Binder design against an HPt domain-containing protein from Bdellovibrio

The target is an HPt domain-containing protein from Bdellovibrio; the sequence used here may be one domain of it. HPt domains are helical proteins that relay phosphate groups in bacterial signalling. Every structure, contact and outcome described below was computed, and none was measured in a laboratory.

Target sequence: MSGMTVPLDAKQKYLSRRLAELAKIQEMAHAPDWEFVIKVGHQIKGNAKTFEFPSLSHLGARLEEAGNVKDPHLLKDVCDELQANLESLNQNLTSSV

The binder was a minibinder of 86 residues, and it started from this sequence.

Starting design: MSAVEKYREEVKKHILKLVNDLKKGYAEADEAEDFIRSVVRHRARVAKKIFSPKDAEEAIKLLKELKEELIEEVERVDEEIKAAAQ

In silico complex, binder last:
């Protein structure tokens, strides 16, 4: 059978932490902390698979790109998409058969 | 290697994925420490279900020691990262 999986509470903490980081980015949308945007994007890009959320990796890369180019429209679009994906994943974790 | 020792090593390998992410800048130290605590707690609970009472007790002891070892490793890695950034 498969090896060890990530515990449910670790996955829930992961999603909660990413949502909190996203909220901070959105609070600063008028004067974005581009270094924080890059850091959050870089980390999601690199660690999403470790937490068994591989679909988030490319969104992390896009968030990092928005920070690198300092593009507020890309930032908004990625944040909206990340928000929706994080909420959907969180609901899926709490919806068990 | 006993089943309990194999279990400890598999838990360690699982946790080391995120410690490696920390070294690559893909995680913060507090995030890695939270992950370690969560995995060890979960695996201690699983050990009670899959091992005899005596083996489960040994597994839980080894996992607590592993937790302390890996938290120390995370703190060393974090210090190295902070030193390199100066």
């Amino acid at each position: 059978m498969s090896g060890m999986t990530v515990p449910l509470d670790a996955k829930q903490k992961y999603l909660s932490r990413r949502l909190a980081e996203l909220a901070k980015i959105q609070e600063m949308a008028h004067a974005p902390d581009w270094e924080f945007v890059i850091k959050v994007g870089h980390q999601i890009k690199g660690n999403a698979k470790t937490f068994e959320f591989p679909s988030l990796s490319h969104l992390g890369a896009r968030l990092e790109e928005a920070g690198n180019v300092k593009d507020p429209h890309l930032l908004k679009d990625v944040c909206d998409e990340l928000q929706a994906n994080l909420e959907s994943l969180n609901q899926n974790l709490t919806s068990s058969v | 290697m006993s089943a309990v020792e194999k279990y400890r090593e598999e838990v360690k390998k699982h946790i080391l994925k995120l410690v490696n992410d920390l070294k690559k800048g893909y995680a913060e130290a507090d995030e890695a420490e939270d992950f370690i605590r969560s995995v060890v707690r979960h695996r201690a609970r699983v050990a009670k279900k899959i091992f005899s009472p005596k083996d489960a007790e040994e597994a839980i002891k080894l996992l607590k020691e592993l937790k302390e070892e890996l938290i120390e490793e995370v703190e060393r890695v974090d210090e190295e990262i902070k030193a390199a950034a100066q």

In the starting model, the binder met the target with its first two helices and the loop between them. On helix 1, Y7, E10, V11 and H14 packed against the target's M4, with H14 also reaching V6. Further along, L18 packed on the target's T50 and F51, and D21 hydrogen-bonded to T50. In the loop, Y26 lay against H42 and G46 and its backbone hydrogen-bonded to N47, while E28 formed a salt bridge with K39 and a hydrogen bond to Q43.

Helix 2 brought mostly charge. D30 and E31 paired with the target's R17 and R18, and R41 paired with D9, which also took a hydrogen bond from S38. F35 packed on V6 and F51, V39 and H42 sat on P7, and R43 touched M4 and hydrogen-bonded to the backbone of T5. Helix 3 made no listed contact.

Each variant below carried two changes and was compared with the reference, meaning the best design up to that point.

1. The first variant changed E to P at position 10, in helix 1, and E to R at position 28, in the loop. It was much less likely to bind, by the model, so the starting design remained the reference. E28 had paired with the target's K39; R28 sat near R17 and R18 instead, though it did pair with the target's E21. P10 hardly touched M4, and contacts from Y7 and D30 also disappeared. Repulsion between like charges probably hurt, but proline also fits poorly inside a helix, and the two effects can't be separated here.

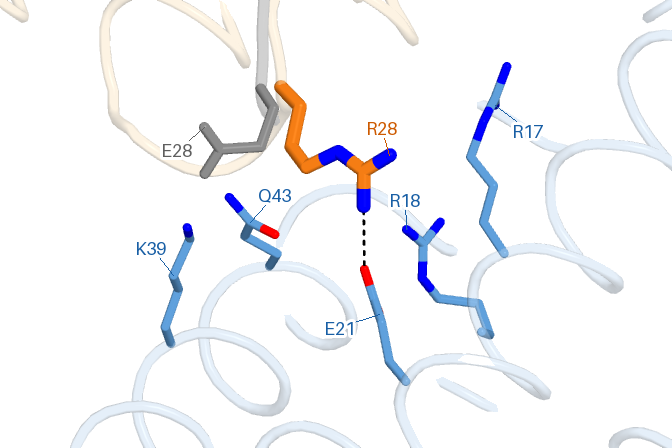
E to R at position 28, with the old side chain in gray, the new one in orange, and target residues including R17, R18, E21 and K39 in blue. Here and below, any dashes link polar atoms that lie close in one sampled model; the text goes by what most predictions agree on, which may be fewer bonds.

2. Next came V to E at position 11, in helix 1, together with F to L at position 35, in helix 2. This variant ranked worse, and the reference stayed put. V11 had packed on the target's M4, whereas E11 held no steady contact. L35 kept F51 but let go of V6, and L18 lost its packing on T50 and F51, although D21 and L22 picked up some contact there. A likely reason is the loss of greasy surface at both positions.

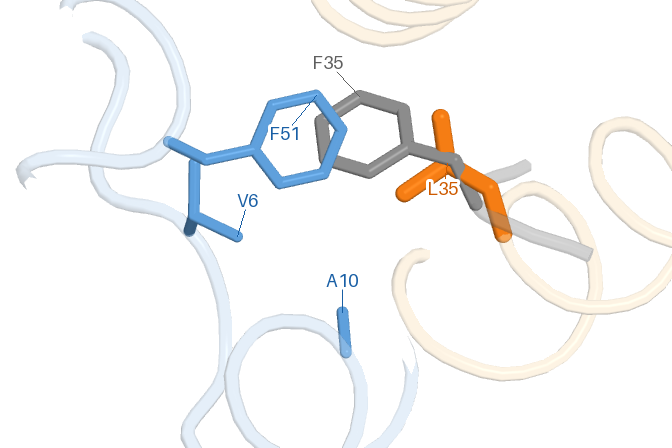
F to L at position 35, shown with the target's V6, A10 and F51.

3. Here D became L at position 21, in helix 1, and E became A at position 72, in helix 3. The pair was predicted to be helpful, and this variant became the new reference. D21 had hydrogen-bonded to the target's T50; L21 packed on both N47 and T50, while L18 gave up its own packing on T50. Position 72 touched nothing before or after, so the gain more likely came from the broader nonpolar contact of L21, though the two changes were not tested apart.

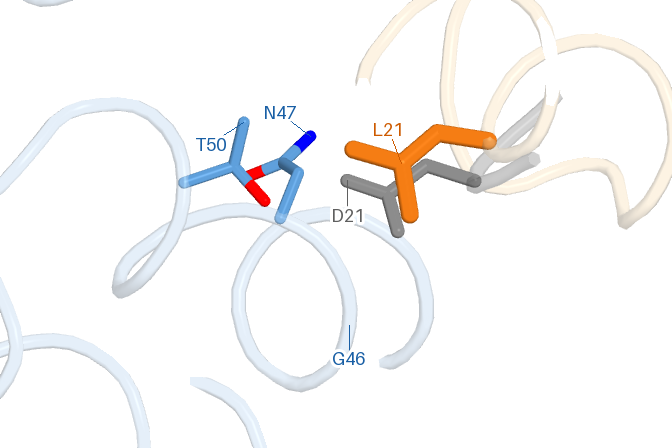
D to L at position 21, shown with the target's G46, N47 and T50.

4. The next variant changed L back to D at position 21 and F to R at position 35. It was expected to be a far weaker binder and was not carried forward. D21 regained its hydrogen bond to T50 and lost N47. R35 still packed on F51, but it lost V6 and lay close to the target's R18, another positive charge. Salt bridges from the binder's D34 to K13 and R17 vanished too. Placing a positive charge beside a positively charged patch probably accounts for part of the drop.

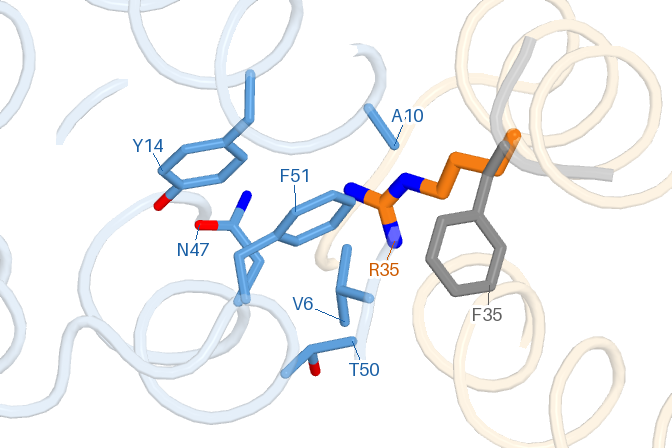
F to R at position 35, shown with target residues including V6, A10, T50 and F51.

5. Two changes followed at the start of the second helix and just before it: E to W at position 28, and E to Q at position 31. The result ranked far worse than the reference, which was kept. W28 packed on the target's R17, K39 and Q43 and hydrogen-bonded to E21, but the salt bridge with K39 was gone. Q31 reached N47 and F51 while losing its salt bridge with R18. More surface was touched, yet two negative charges facing a basic patch had been removed, which is the probable cost.

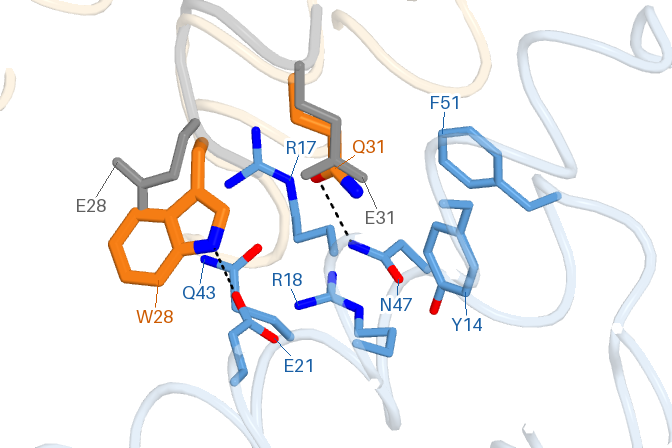
E to W at position 28 and E to Q at position 31, shown with target residues including R17, R18, Q43 and F51.

6. On helix 2, S was changed to L at position 38 and R to Q at position 43. The model saw no real difference, and the reference was unchanged. S38 had hydrogen-bonded to the target's D9; L38 packed on D9 and A10 instead. Q43 rested on M4 much as R43 had, and F35 gained contact with A10. One kind of contact seems to have been traded for another of similar worth.

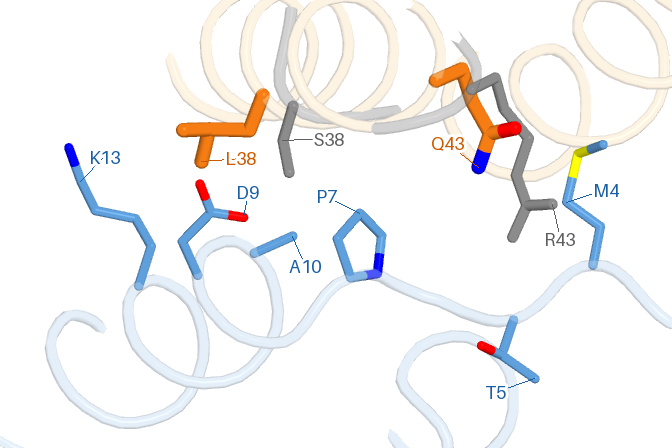
S to L at position 38 and R to Q at position 43, shown with target residues including M4, D9, A10 and K13.

7. This variant carried H to F at position 14, in helix 1, and E to K at position 57, in helix 3. By the model it was more likely to bind, and it took over as the reference. H14 had packed only on the target's M4; F14 covered M4, T5 and V6. Position 57 made no steady contact in either form. The larger nonpolar ring on a mostly nonpolar patch is the likelier source of the gain, without proof that K57 did nothing.

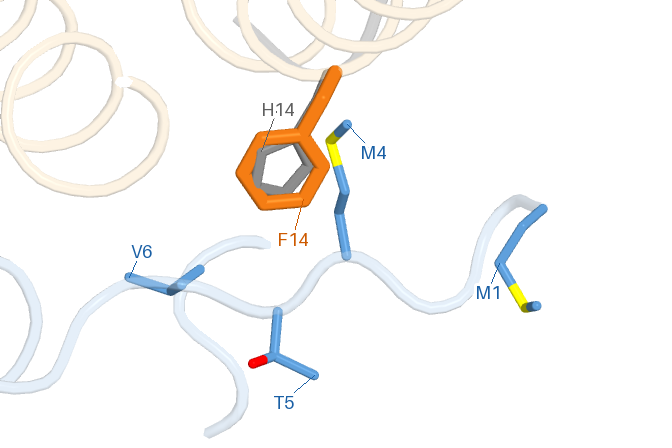
H to F at position 14, shown with the target's M1, M4, T5 and V6.

8. In the loop, Y went to E at position 26, and in helix 2, E went to K at position 33. Together they were predicted to be harmless but no improvement, so neither was kept. Y26 had packed on the target's H42 and G46; E26 held on to G46 only. The hydrogen bond to N47 survived, as one might expect, since it comes from the binder's backbone rather than the side chain. Position 33 had no steady contact either way.

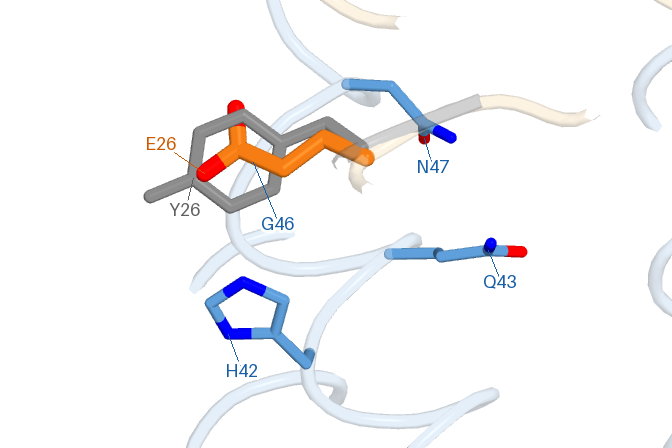
Y to E at position 26, shown with the target's H42, Q43, G46 and N47.

9. The same Y to E change at position 26 was then paired with R to N at position 43. The variant ranked level with the reference and was not adopted. This time E26 was modelled against both H42 and G46, with the backbone bond to N47 intact, and the neighboring G25 gained a backbone hydrogen bond to Q43. N43 still packed on M4, as R43 had. With the contacts so nearly preserved, a flat result is unsurprising.

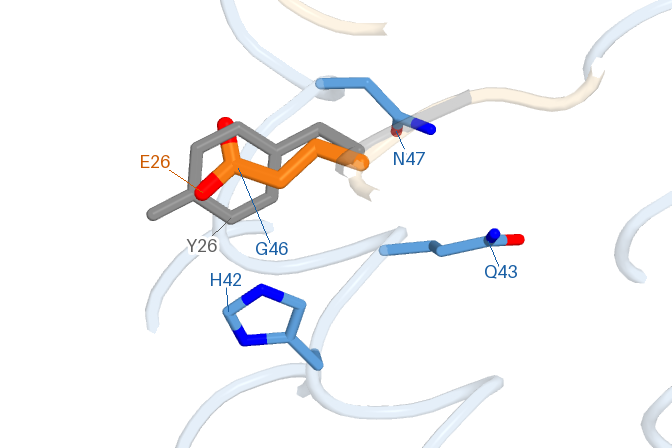
Y to E at position 26 in a second pairing, shown with the target's H42, Q43, G46 and N47.

10. Y to E at position 26 appeared again, now with I to V at position 36, in helix 2. Predicted binding was about the same, and the reference stood. E26 kept G46 and the backbone bond to N47 but not H42. Position 36 touched nothing in either version. Elsewhere, E31 gained a salt bridge with the target's R17 and D34 packed on K13, which may have offset the thinner contact at H42.

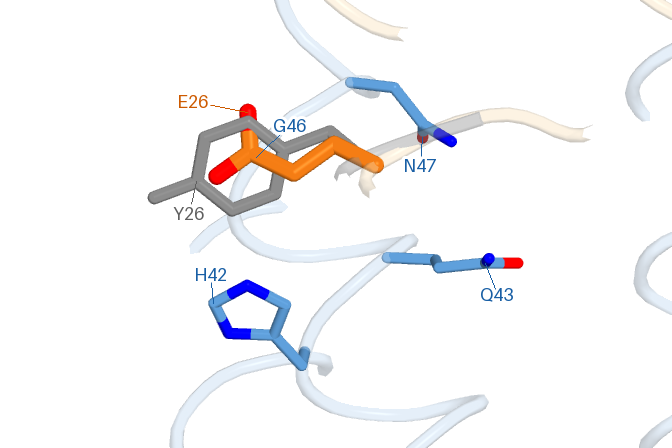
Y to E at position 26 in a third pairing, shown with the target's H42, Q43, G46 and N47.

11. Both changes in this variant fell on helix 1: Y to E at position 7 and L to F at position 22. It ranked better and became the reference. Y7 had only grazed the target's M4, and E7 made no steady contact at all. Position 22 had none before or after. The contacts therefore don't explain the gain, and nothing here says which of the two changes produced it.

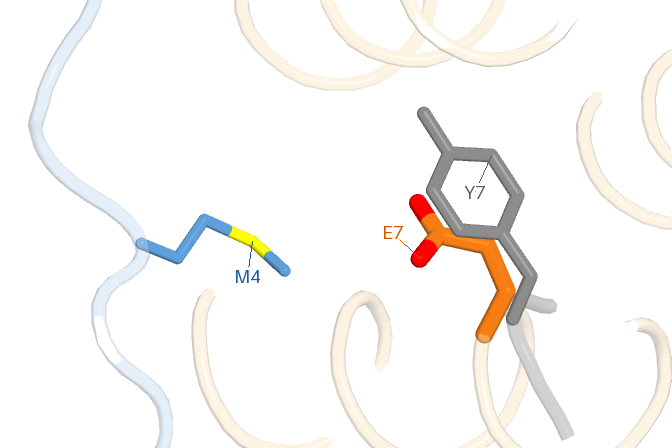
Y to E at position 7, shown with the target's M4.

12. F was replaced by G at position 14, and D by W at position 30, at the start of helix 2. The variant was much less likely to bind, by the model, and was dropped. F14 had covered M4, T5 and V6; G14, with no side chain to offer, only brushed M1 and M4. V11 also lost M4, though V39 found it. W30 packed on the target's R17 but could not form D30's salt bridge. Losing the ring at 14 probably mattered, but the damage can't be divided between the two.

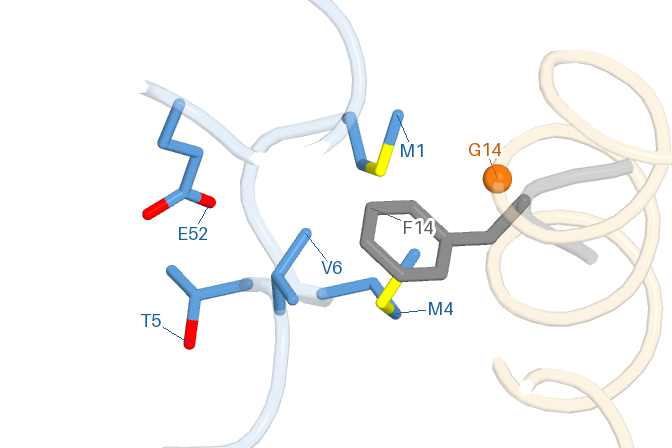
F to G at position 14, shown with target residues including M1, M4, T5 and V6.

13. Position 26 went from Y to E once more, alongside L to K at position 62, in helix 3. The outcome was neutral and the reference did not move. Here E26 lost its packing on both H42 and G46, leaving only the backbone hydrogen bond to N47. Position 62 had no steady contact with either residue. The side chain at 26 seems to contribute little to the predicted binding.

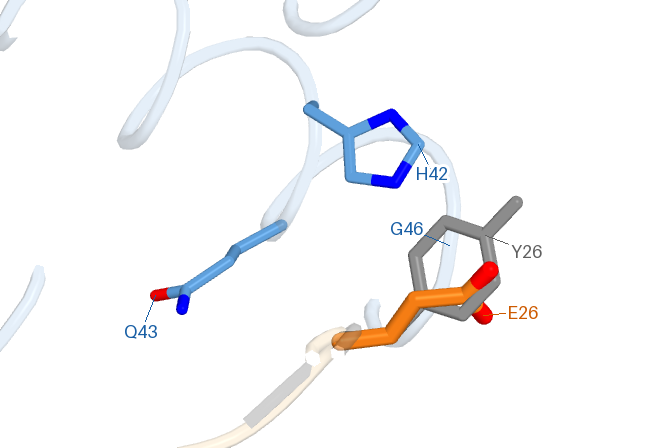
Y to E at position 26 in a fourth pairing, shown with the target's H42, Q43 and G46.

14. This variant took V to T at position 11 and Y to F at position 26. It was expected to bind about as well as the reference, which was retained. T11 merely grazed M4, where V11 had packed. F26 kept every contact Y26 had made: H42, G46 and the backbone bond to N47. Losing the tyrosine's hydroxyl removed no listed contact, which fits the flat result.

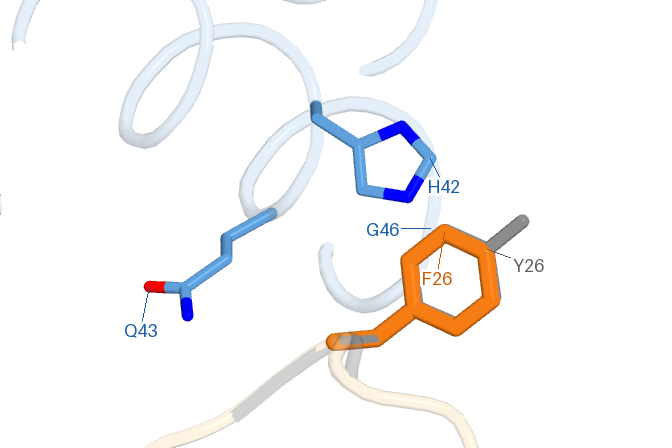
Y to F at position 26, shown with the target's H42, Q43 and G46.

15. E was shortened to D at position 28, and R was changed to N at position 43. No meaningful change was predicted, so the reference carried on. D28 kept both the salt bridge with K39 and the hydrogen bond to Q43. N43 scarcely met M4, while E31 gained packing on F51. The negative charge at 28 was preserved, and that is probably why the shorter side chain was tolerated.

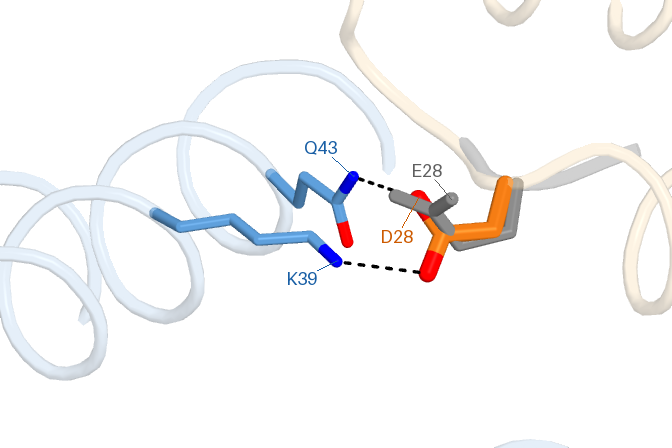
E to D at position 28, shown with the target's K39 and Q43.

16. Two positions on helix 1 returned to their starting residues: F to H at position 14 and L to D at position 21. The variant ranked worse and was set aside. H14 still packed on M4, T5 and V6, and its side chain added a hydrogen bond to the backbone of T5. D21 kept N47 and hydrogen-bonded to T50, but no longer packed on it. Polar side chains probably suit these spots less well than nonpolar ones, even with hydrogen bonds in return.

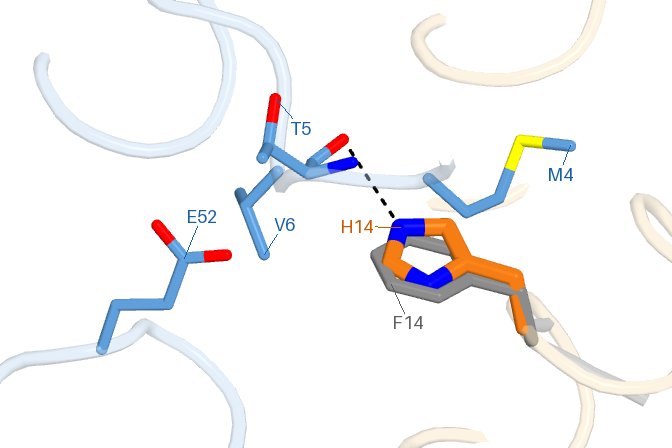
F to H at position 14, shown with the target's M4, T5, V6 and E52.

17. S to L at position 38 came back, this time with R to N at position 43. The variant was predicted to be a far weaker binder, and the reference held. L38 packed on K13 rather than bonding to D9, and R41 lost its salt bridge with D9 as well. N43 hardly met M4, F14 let go of T5, and F35 swapped V6 for A10 and K13. The loss of both polar partners for the target's negatively charged D9 is a plausible cause.

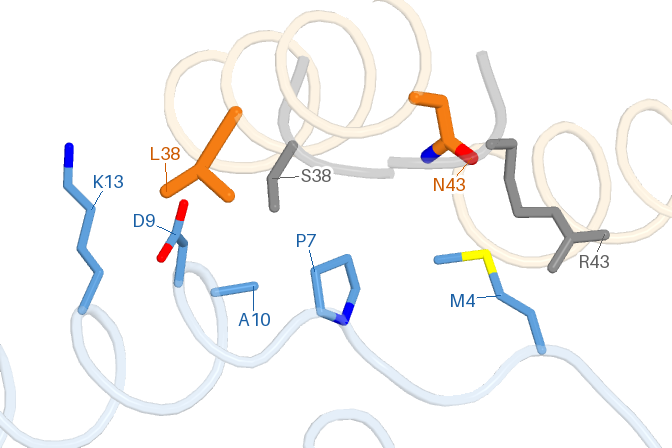
S to L at position 38 and R to N at position 43, shown with target residues including M4, D9, A10 and K13.

18. Y was changed to F at position 26 and D to E at position 30. This variant came out even with the reference and was not adopted. F26 again reproduced the contacts of Y26. E30 only skimmed the target's R17, where D30 had formed a salt bridge. Since the negative charge remained in place, its general attraction to the basic patch may have been enough.

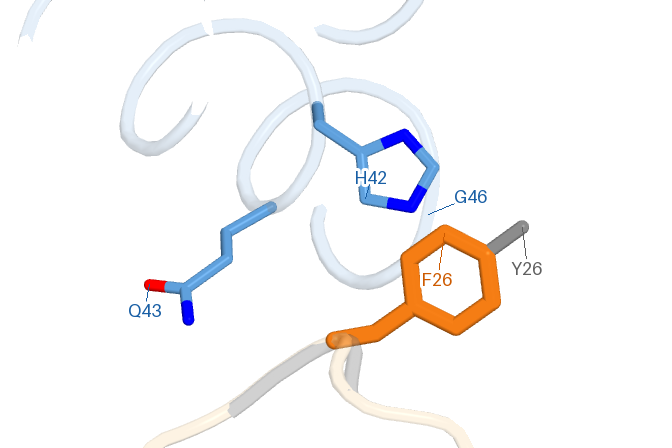
Y to F at position 26, shown with the target's H42, Q43 and G46.

The best design overall was therefore the reference set by variant 11. It combined D21L, E72A, H14F, E57K, Y7E and L22F, and was predicted to be a far stronger binder than the starting design.

Final design: MSAVEKEREEVKKFILKLVNLFKKGYAEADEAEDFIRSVVRHRARVAKKIFSPKDAKEAIKLLKELKEELIAEVERVDEEIKAAAQ

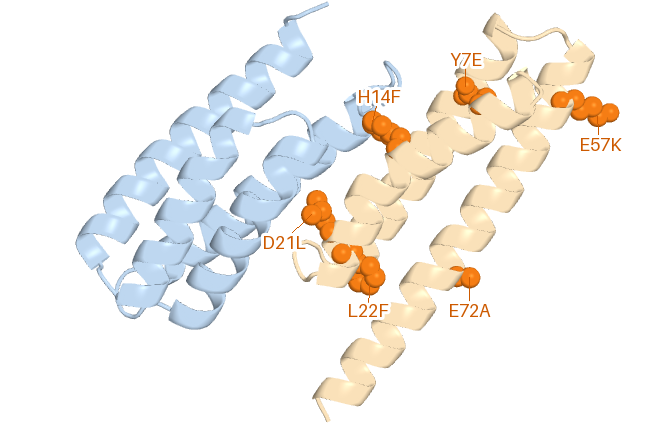
The whole final complex, with the target in pale blue, the binder in pale orange, and side chains that differ from the start as orange spheres.

What does this target want from a binder? The predictions favor nonpolar side chains along helix 1. Position 14 did best with phenylalanine over the target's M4, T5 and V6, and position 21 with leucine against N47 and T50. Histidine and aspartate there ranked lower, though always alongside another change. On helix 2, phenylalanine at 35 was never bettered: leucine and arginine both came with losses, again in company.

Facing the target's K13, R17, R18 and K39, the predictions favor negative charge. At 28, glutamate and aspartate both served, while the variants with arginine or tryptophan fell far behind. At 30, aspartate and glutamate ranked alike, and the tryptophan variant did badly. Keeping acids at 31 and 34 is sensible, but the evidence is indirect.

Some positions were forgiving. At 26, tyrosine, phenylalanine and glutamate ranked alike, with the backbone bond to N47 present every time. Position 11 accepted threonine, though a variant with glutamate there ranked worse. Position 43 accepted asparagine in two variants and glutamine in one. Leucine at 38 was harmless beside glutamine at 43 but part of a large loss beside asparagine, so keeping serine near D9 is the safer choice.

The things to avoid, then, are positive charge near the target's arginines, lost acids around the loop, and a missing side chain at 14. The gain that came with changes at 7 and 22 remains unexplained, a reminder that contacts don't account for everything in these predictions.